Target, a DUF6894 domain-containing protein: MPRYFFHVRDAQGLSVDMEGAILSTDEQAKREAVQAAKEMLAEKILRDEILDGAAFEVVRSDGILIAKIPLKSVIRLK

Starting antibody Fv: VH: QVQLQESGPGLVKPSQTLSLTCSFSGFSLSIPGYAVGWIRQPSGKGLEWLAYINSEDSKYYNPSLKSRLTISKDTSKNQVSLKITSVTAADTAVYFCARNESTLFFYWGQGTLVTVSS VL: DIQMTQSTSSLSASVGDRVTITCRASQRIDEYLAWYQQKPGKAVKLLIYYADDLRSGVPSRFSGSGSGTDYTLTISSLQQEDFATYFCQQHYTLNLTFGQGTKLEIK

Predicted starting complex, target first:
Amino acid sequence: MPRYFFHVRDAQGLSVDMEGAILSTDEQAKREAVQAAKEMLAEKILRDEILDGAAFEVVRSDGILIAKIPLKSVIRLK
Amino acid sequence: QVQLQESGPGLVKPSQTLSLTCSFSGFSLSIPGYAVGWIRQPSGKGLEWLAYINSEDSKYYNPSLKSRLTISKDTSKNQVSLKITSVTAADTAVYFCARNESTLFFYWGQGTLVTVSS
Amino acid sequence: DIQMTQSTSSLSASVGDRVTITCRASQRIDEYLAWYQQKPGKAVKLLIYYADDLRSGVPSRFSGSGSGTDYTLTISSLQQEDFATYFCQQHYTLNLTFGQGTKLEIK
């Protein structure tokens, strides 16, 4: 099963996920990243922090960018 | 500060193997988010990606050139090497190394000119 | 294999002009499109990635847009230092490919 890394990119650069997670599919990795983005966004809201364009970059161990998930994209707004 | 510098032979004879070294500082290839790749540019032409190697020693090559390319790394020396076999005049170019992050080249070296003599 | 086409190889403009450079992908790349600036004798600079994300430190006069197969780089008020060649790159697949470049000449 591949290892997936859940890096976070913002205006300051790339915050590296040193461990990653072993997951069975790319789709599972995307779902995990969406959930992580919701959790990180909730924490930033609770702390009155600026989002600053932060996004998860889901990278499989072979280097493929599976998905980019901006934190703001998980908010449903009209 | 992230810095990359290419070194190469300057001049290579046709049919020989071209060897290039990228020496870098300010980061380590032991970090899973980073890879080092090679891009070349023939005079007056566009950029052509050649290869990159990541922290887990996975190697990715431009399919049109794969049979002639070998990329390797020495993590302890902060170096990445590229070999191109059986060179011709078509391999004359400026060769760049760059740090890849999520398929993007955020930091580039200045480039080194390699001329295949004819 | 995803081919990237910059239909204009050279473009002339004056300081202060709004300049648009275009890039077309041979298939949908879901906004995984980067723009690079190259000046003679200098390291190549990444300007924009994910189609519209401006890299920290890049002047705000640079912006990107596009979707599907069609992408643009815009310089809102051209400066003397913007004379350069601009390349697009798709970062959708591991076979990374670049456009052939658009040389911006300032007159």
């Amino acid at each position: 099963m591949p290892r997936y890394f859940f890096h976070v990119r913002d205006a300051q650069g790339l915050s590296v996920d040193m461990e990653g997670a072993i997951l069975s599919t790319d789709e599972q990795a995307k779902r995990e990243a969406v959930q992580a983005a919701k959790e990180m966004l909730a924490e930033k809201i609770l702390r009155d922090e600026i989002l600053d364009g932060a996004a998860f970059e889901v990278v499989r161990s072979d280097g493929i960018l599976i998905a980019k998930i901006p934190l703001k994209s998980v908010i449903r707004l009209k | 500060q992230v810095q990359l510098q290419e070194s190469g032979p300057g001049l290579v004879k046709p049919s020989q193997t071209l060897s290039l070294t990228c020496s870098f500082s300010g980061f380590s290839l032991s970090i899973p988010g980073y890879a080092v790749g090679w891009i070349r540019q023939p005079s007056g032409k566009g950029l052509e990606w050649l290869a990159y190697i990541n922290s887990e020693d996975s190697k990715y090559y431009n399919p049109s050139l794969k049979s002639r390319l070998t990329i390797s790394k020495d993590t302890s020396k902060n170096q990445v090497s590229l070999k191109i076999t059986s060179v011709t005049a078509a391999d004359t170019a400026v060769y760049f190394c760059a740090r890849n992050e999520s398929t993007l080249f955020f930091y580039w070296g200045q480039g080194t000119l390699v001329t295949v003599s004819s | 294999d995803i081919q990237m086409t910059q239909s204009t190889s050279s473009l002339s403009a004056s300081v202060g002009d709004r300049v648009t450079i275009t890039c077309r992908a041979s298939q949908r790349i879901d906004e995984y499109l980067a723009w690079y600036q190259q000046k003679p004798g200098k390291a190549v600079k990444l300007l924009i990635y994910y189609a519209d994300d401006l890299r920290s430190g890049v002047p705000s006069r640079f912006s990107g847009s596009g979707s599907g197969t069609d992408y643009t780089l815009t310089i809102s008020s051209l400066q003397q230092e913007d004379f350069a060649t601009y390349f697009c790159q798709q970062h959708y697949t591991l076979n990374l490919t670049f456009g052939q470049g658009t040389k911006l000449e300032i007159k």

The site on the target combines strand residues, including Phe5, Arg9, Glu57 and Lys68, with loop residues between Ala11 and Met18 and from Ser61 to Leu65. Initially, the antibody's CDR-H1 covers target Phe5, Val16 and Met18, while CDR-H2 and CDR-L3 meet the loop around target Asp62. CDR-H3 reaches target Arg9 and Glu57, and CDR-L2 lies against target Glu57, Leu65 and Lys68.

Residues are numbered sequentially along each chain. Each variant is compared with the parent sequence, meaning the best design up to that point. All structures and effects described here come from computation, and none has been measured experimentally.

## Variant 1: CDR-L2

What does light-chain Tyr50Arg do?

Predicted affinity is lower, so tyrosine stays. In the parent sequence it hydrogen-bonds to target Glu57 and rests against Glu57, Leu65 and Lys68. The variant cannot be placed reliably, so its contacts are unknown. Arginine could in principle pair with the glutamate, but it lacks the ring and may be repelled by the lysine.

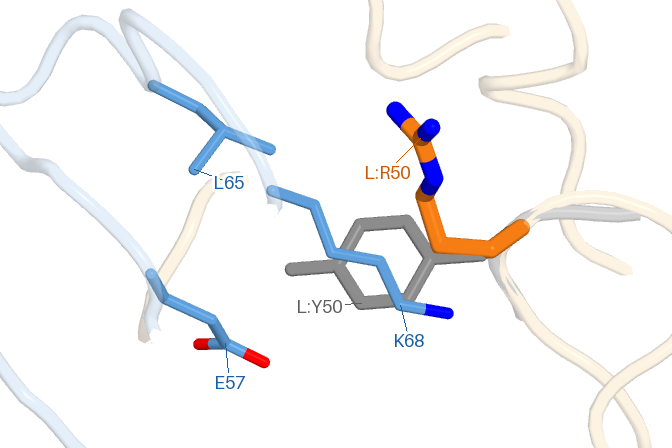
Light-chain Tyr50Arg overlaid on the parent pose, with the old side chain gray, the new one orange, and target Glu57, Leu65 and Lys68 blue. Each close-up shows one of several predicted models, with close polar atoms joined by dashes; the description keeps to bonds found in a majority of the models.

## Variant 2: CDR-H3, L2 and L3

How does heavy-chain Phe106Ala + light-chain Tyr50Lys + light-chain Leu94Phe fare?

The combination is computed to be unfavorable and is dropped. It removes the rings that meet target Arg9 and Glu57, and enlarges the side chain beside target Asp62, Gly63 and Ile64. No dependable pose emerges, and the blame cannot be assigned to one replacement.

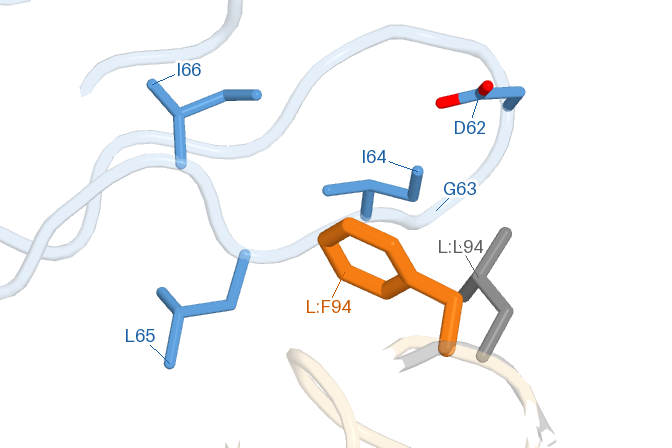
Light-chain Leu94Phe overlaid on the parent pose, beside target residues Asp62 to Ile66.

## Variant 3: CDR-H3

What follows from heavy-chain Thr103Asn?

The predicted gain is large, and this variant becomes the parent sequence. Threonine only grazes target Gly63 and Leu65, whereas asparagine hydrogen-bonds to the backbone of both. Its amide probably reaches groups that the shorter threonine cannot. Elsewhere, heavy-chain Glu56 and Ser58 gain contact with target Ser61 and Asp62, respectively, while heavy-chain Tyr34 leaves target Val16.

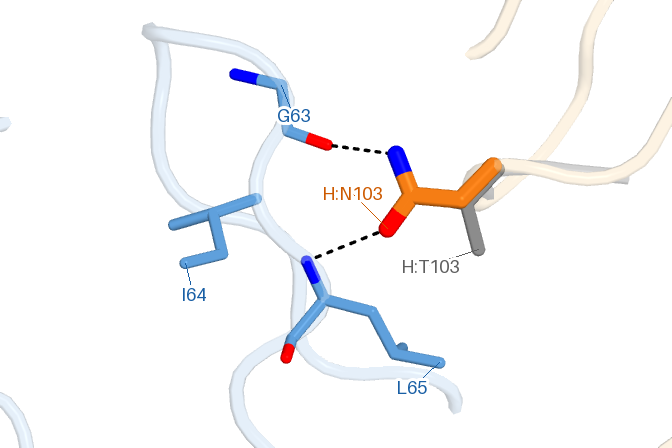
Heavy-chain Thr103Asn with target Gly63, Ile64 and Leu65.

## Variant 4: CDR-L3

Does light-chain His91Leu make a difference?

Predicted affinity is about the same, and histidine is retained. Both side chains only brush target Leu65, which may explain the indifference. The hydrogen bond from heavy-chain Asn103 to target Gly63 disappears without evident cost.

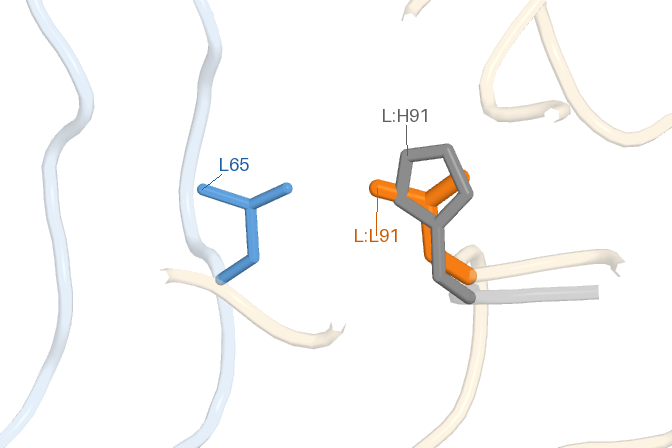
Light-chain His91Leu next to target Leu65.

## Variant 5: CDR-H1

What is the effect of heavy-chain Gly33Leu?

It brings a large predicted loss, so glycine remains. The glycine lies just within reach of target His7, Leu14 and Val16, and the leucine variant has no trustworthy pose. There may be no room for a side chain here, or the loop may need a backbone shape that glycine allows.

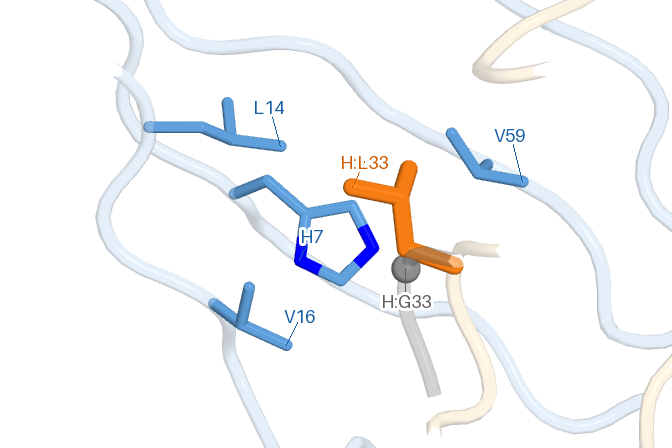
Heavy-chain Gly33Leu among target His7, Leu14, Val16 and Val59.

## Variant 6: CDR-H2

How does heavy-chain Ser58Gln compare?

Its predicted affinity is lower, and serine is kept. Serine sits against target Asp62, while glutamine hardly meets Asp62 or Ser61. Heavy-chain Asn54 and Asn103 lose their hydrogen bonds to the target backbone at Ser61 and Gly63, and heavy-chain Glu56 parts from Ser61. The longer side chain seems to unsettle the fit along this loop, outweighing new contacts between light-chain Ser56 and target Ala11.

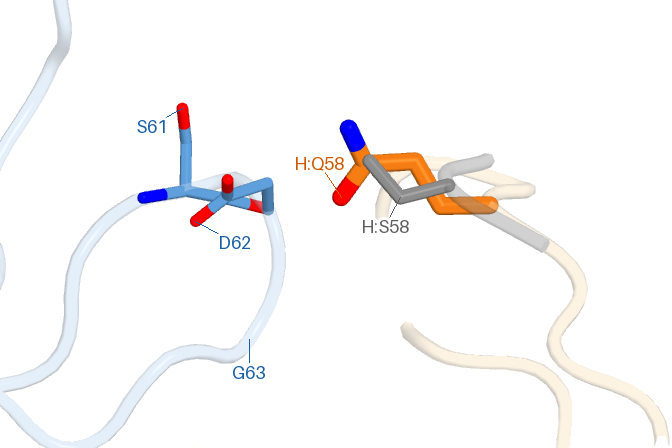
Heavy-chain Ser58Gln beside target Ser61, Asp62 and Gly63.

## Variant 7: CDR-H3

What happens with heavy-chain Glu101Arg?

It is computed to be strongly unfavorable and is discarded. Glutamate forms a salt bridge with target Arg9 and leans on Leu14. The variant's placement is uncertain, but reversing the charge probably turns attraction to that target arginine into repulsion.

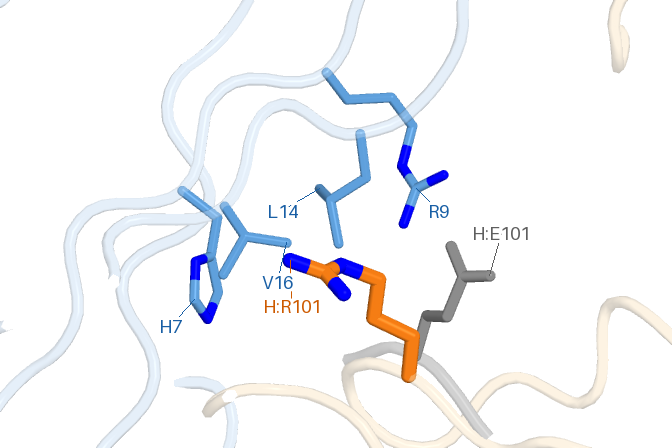
Heavy-chain Glu101Arg overlaid on the parent pose, near target His7, Arg9, Leu14 and Val16.

## Variant 8: CDR-H2

What happens with heavy-chain Tyr60Arg?

Predicted affinity is higher, and arginine joins the parent sequence. Where tyrosine simply rests against target Asp62, arginine forms a salt bridge with it. Heavy-chain Ser58 also gains a hydrogen bond to that aspartate's backbone. Matching an acidic loop residue with a positive charge is the likely benefit.

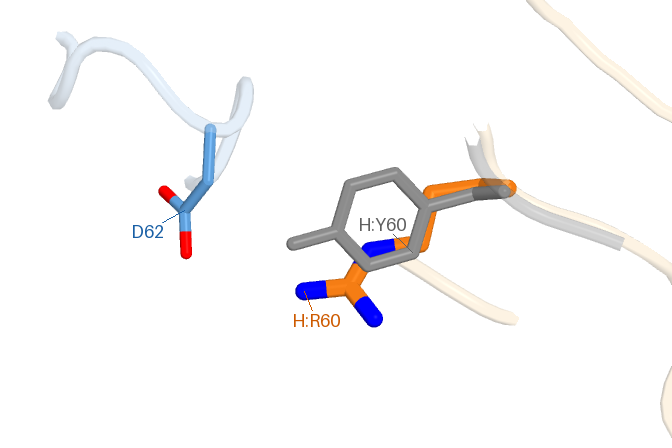
Heavy-chain Tyr60Arg with target Asp62.

## Variant 9: CDR-L3

Does light-chain Leu94Gly alter the prediction?

The computed effect is roughly neutral, and the parent sequence stands. Leucine contacts target Gly63 and Ile64, while glycine scarcely reaches Ile64. Heavy-chain Arg60 now settles against that isoleucine, perhaps making up for the missing leucine.

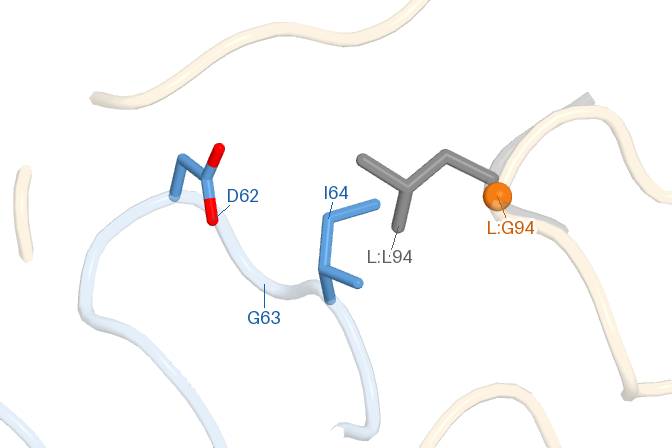
Light-chain Leu94Gly beside target Asp62, Gly63 and Ile64.

## Variant 10: CDR-H1, H2 and L2

What comes of heavy-chain Tyr34Phe + heavy-chain Tyr52Asp + light-chain Tyr50His?

Predicted affinity is much lower, and all three tyrosines stay. In the parent sequence, the first contacts target Val16, the second skims Asp62 and Gly63, and the third engages Glu57, Leu65 and Lys68. The variant yields no reliable arrangement. An added acid near target Asp62 or a smaller ring near Glu57 could each hurt, but the effects cannot be separated.

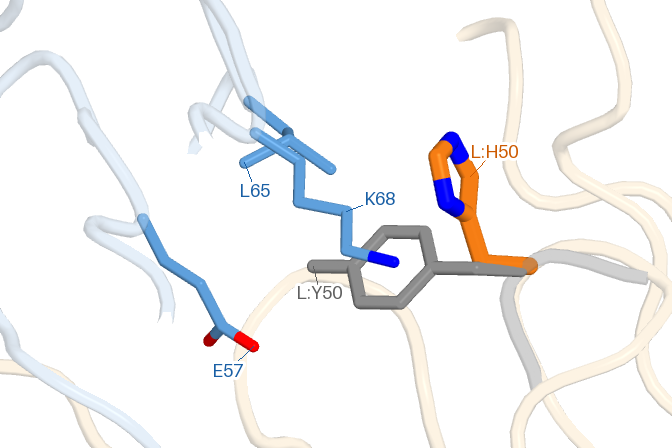
Light-chain Tyr50His overlaid on the parent pose, with target Glu57, Leu65 and Lys68.

## Variant 11: CDR-H3 and L3

How does heavy-chain Glu101Tyr + heavy-chain Ser102Lys + light-chain Leu94Val perform?

A large predicted loss rules it out. The original residues supply a salt bridge to target Arg9, a hydrogen bond to Glu57, and packing against Gly63 and Ile64, respectively. The new contacts cannot be modelled with confidence. Losing the salt bridge is a plausible contributor, as in variant 7, though the other replacements may share responsibility.

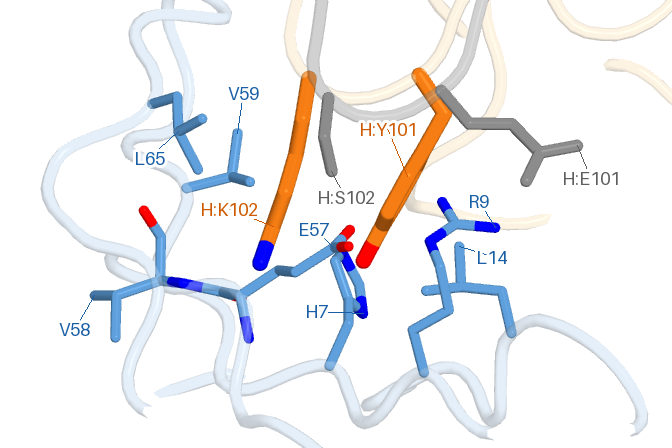
Heavy-chain Glu101Tyr + Ser102Lys overlaid on the parent pose, near target Arg9, Leu14, Glu57 and Leu65.

## Variant 12: CDR-H3 and L3

What comes of heavy-chain Asn100Leu + heavy-chain Asn103Gln + light-chain Leu94Gly?

The set is computed to be favorable, and all three replacements enter the parent sequence. Heavy-chain Asn103 has only marginal contact with target Gly63 and Leu65 in the preceding model. Glutamine lies against target Ile64 and Leu65 and hydrogen-bonds to the Leu65 backbone. Heavy-chain position 100 has no lasting target contact before or after, light-chain Gly94 gives up leucine's packing, and heavy-chain Ser58 loses its hydrogen bond to target Asp62.

Since the glycine alone is neutral in variant 9, the benefit probably involves the heavy-chain replacements. Glutamine's extra reach is one possible reason, but an indirect effect of Leu100 cannot be excluded.

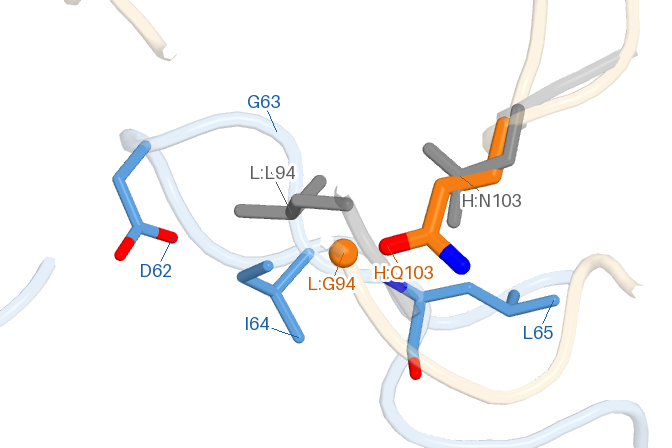
Heavy-chain Asn103Gln + light-chain Leu94Gly along target residues Asp62 to Leu65.

## Variant 13: CDR-H1, H2 and H3

What does heavy-chain Pro32Gly + Asn54Ile + Ser102Ile do?

Predicted affinity is far lower, and none of these is adopted. Proline covers target Phe5, Val16 and Met18, whereas glycine keeps only a trace of contact with Val16. Heavy-chain Ile54 trades a hydrogen bond to the target Ser61 backbone for packing against Asp62. Heavy-chain Ile102 likewise trades a hydrogen bond to target Glu57 for packing against Glu57 and Leu65.

Other heavy-chain residues lose contact with target Phe5 and Val16, although some gain it at Ser61 and Gly63. Both the uncovered hydrophobic patch and the missing hydrogen bonds may matter.

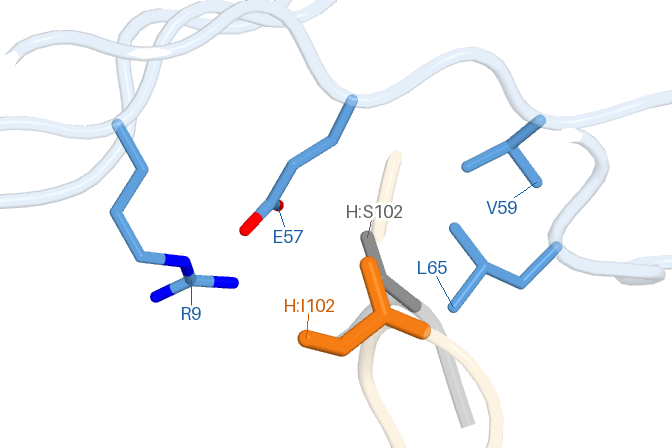
Heavy-chain Ser102Ile among target Arg9, Glu57, Val59 and Leu65.

## Variant 14: CDR-H2, H3 and L2

How does heavy-chain Tyr52Asn + heavy-chain Ser102Ala + light-chain Tyr50Trp compare?

The result is a large predicted loss, leaving the parent sequence unchanged. Asparagine gives up the tyrosine's faint contact with the target's Asp62 loop. Alanine meets target Leu65 and tryptophan meets Leu65 and Lys68, but neither keeps its predecessor's hydrogen bond to target Glu57.

Depriving that carboxylate of both partners is probably costly, although no replacement is tested alone. Heavy-chain Gln103 also loses packing against target Leu65, and light-chain Tyr32 loses a hydrogen bond to the target Lys68 backbone.

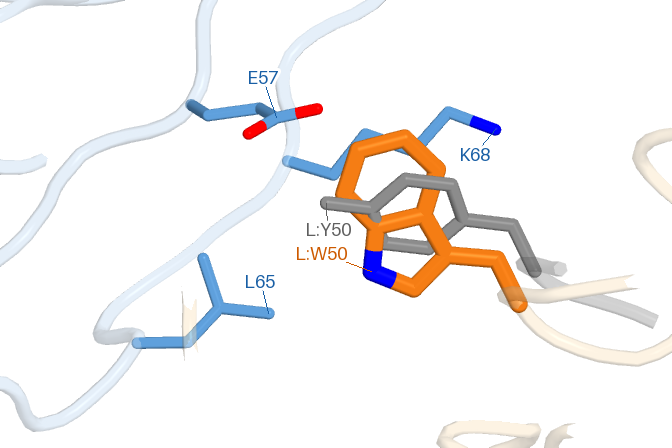
Light-chain Tyr50Trp with target Glu57, Leu65 and Lys68.

## Variant 15: CDR-H1

What follows from heavy-chain Pro32Asn?

This replacement is computed to be unfavorable, so proline stays. Its packing against target Phe5, Val16 and Met18 shrinks to a glancing contact with Val16. A polar amide probably suits this hydrophobic patch less well than proline's ring, which may also steady the loop.

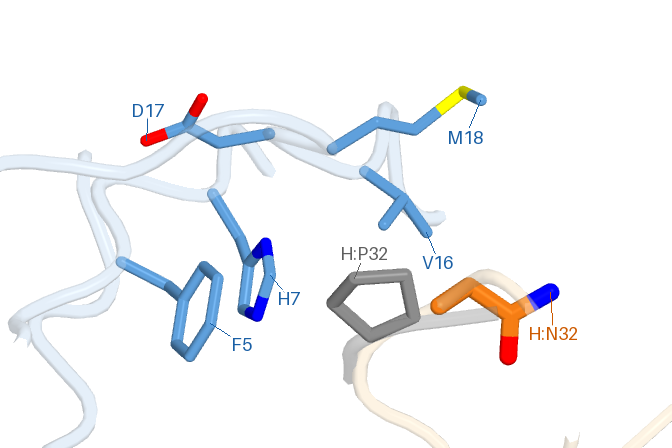
Heavy-chain Pro32Asn facing target Phe5, Val16 and Met18.

## Variant 16: CDR-H1

What is the effect of heavy-chain Ile31Thr?

Predicted affinity is essentially unchanged, and isoleucine is kept. Both residues rest on target Val16, suggesting that the smaller branched side chain is enough for this contact.

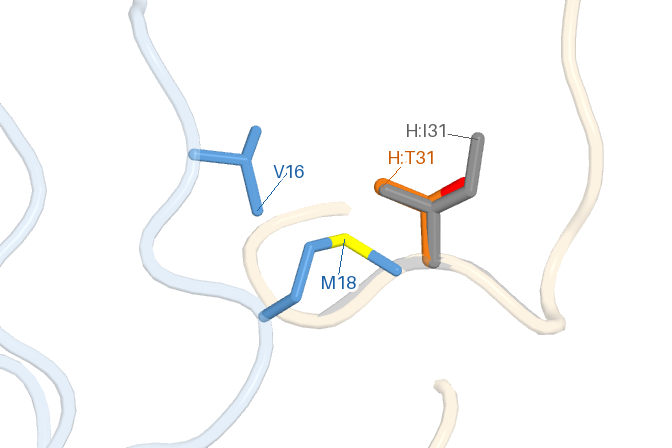
Heavy-chain Ile31Thr beside target Val16 and Met18.

## Variant 17: CDR-H1, H3 and L3

How does heavy-chain Pro32Ala + heavy-chain Ser102Lys + light-chain Gly94Thr fare?

With much lower predicted affinity, it is set aside. It removes the proline over target Phe5, Val16 and Met18 and the serine bonded to Glu57, and adds a side chain near Ile64. No convincing pose is found, so the cause is unresolved. Lysine may be too long for the serine's place despite complementing the glutamate's charge.

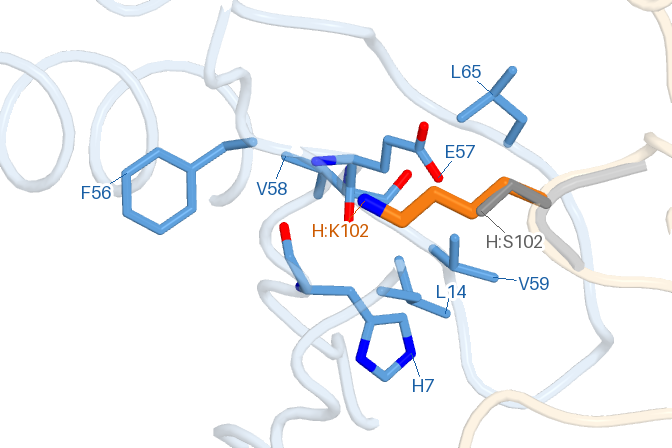
Heavy-chain Ser102Lys overlaid on the parent pose, near target His7, Glu57, Val59 and Leu65.

## The resulting design and what the target favors

The best design overall is variant 12, with a predicted affinity far higher than that of the starting antibody. It carries heavy-chain Tyr60Arg + Asn100Leu + Thr103Gln and light-chain Leu94Gly.

Its sequence: VH: QVQLQESGPGLVKPSQTLSLTCSFSGFSLSIPGYAVGWIRQPSGKGLEWLAYINSEDSKRYNPSLKSRLTISKDTSKNQVSLKITSVTAADTAVYFCARLESQLFFYWGQGTLVTVSS VL: DIQMTQSTSSLSASVGDRVTITCRASQRIDEYLAWYQQKPGKAVKLLIYYADDLRSGVPSRFSGSGSGTDYTLTISSLQQEDFATYFCQQHYTGNLTFGQGTKLEIK

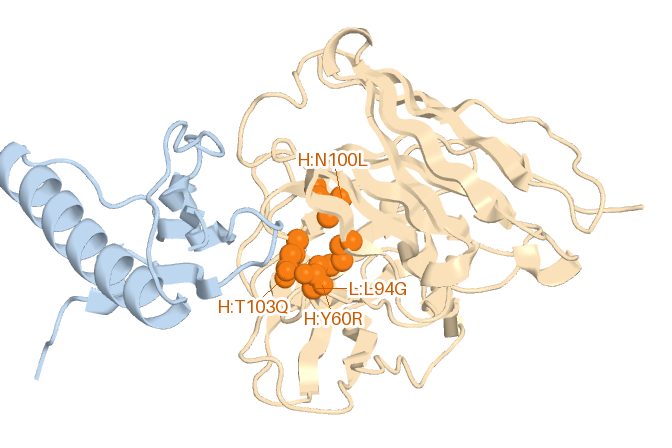
The final complex, with the target pale blue, the antibody pale orange, and side chains that differ from the start as orange spheres.

The predictions favor specific partners for the target's charged strand residues. Heavy-chain Glu101 pairs with target Arg9, which also meets the rings of heavy-chain Phe106 and light-chain Tyr49. Heavy-chain Ser102 and light-chain Tyr50 hydrogen-bond to target Glu57, and light-chain Asp53 pairs with target Lys68. The target's hydrophobic patch of Phe5, Val16 and Met18 is best served, among the residues tried, by heavy-chain Pro32 followed by Gly33.

Along the target loop from Ser61 to Leu65, the predictions favor an amide at heavy-chain position 103 that can reach the backbone, a small serine at 58 and arginine at 60. That arginine pairs with target Asp62 when introduced but lies against Ile64 in the final model, so its value may go beyond charge. Heavy-chain position 31 and light-chain positions 91 and 94 tolerate the single replacements tried.

The computed results argue against a positive charge at heavy-chain position 101 or light-chain position 50, added bulk at heavy-chain positions 33 and 58, and combinations that exchange the hydrogen bonds to target Glu57 for nonpolar contact.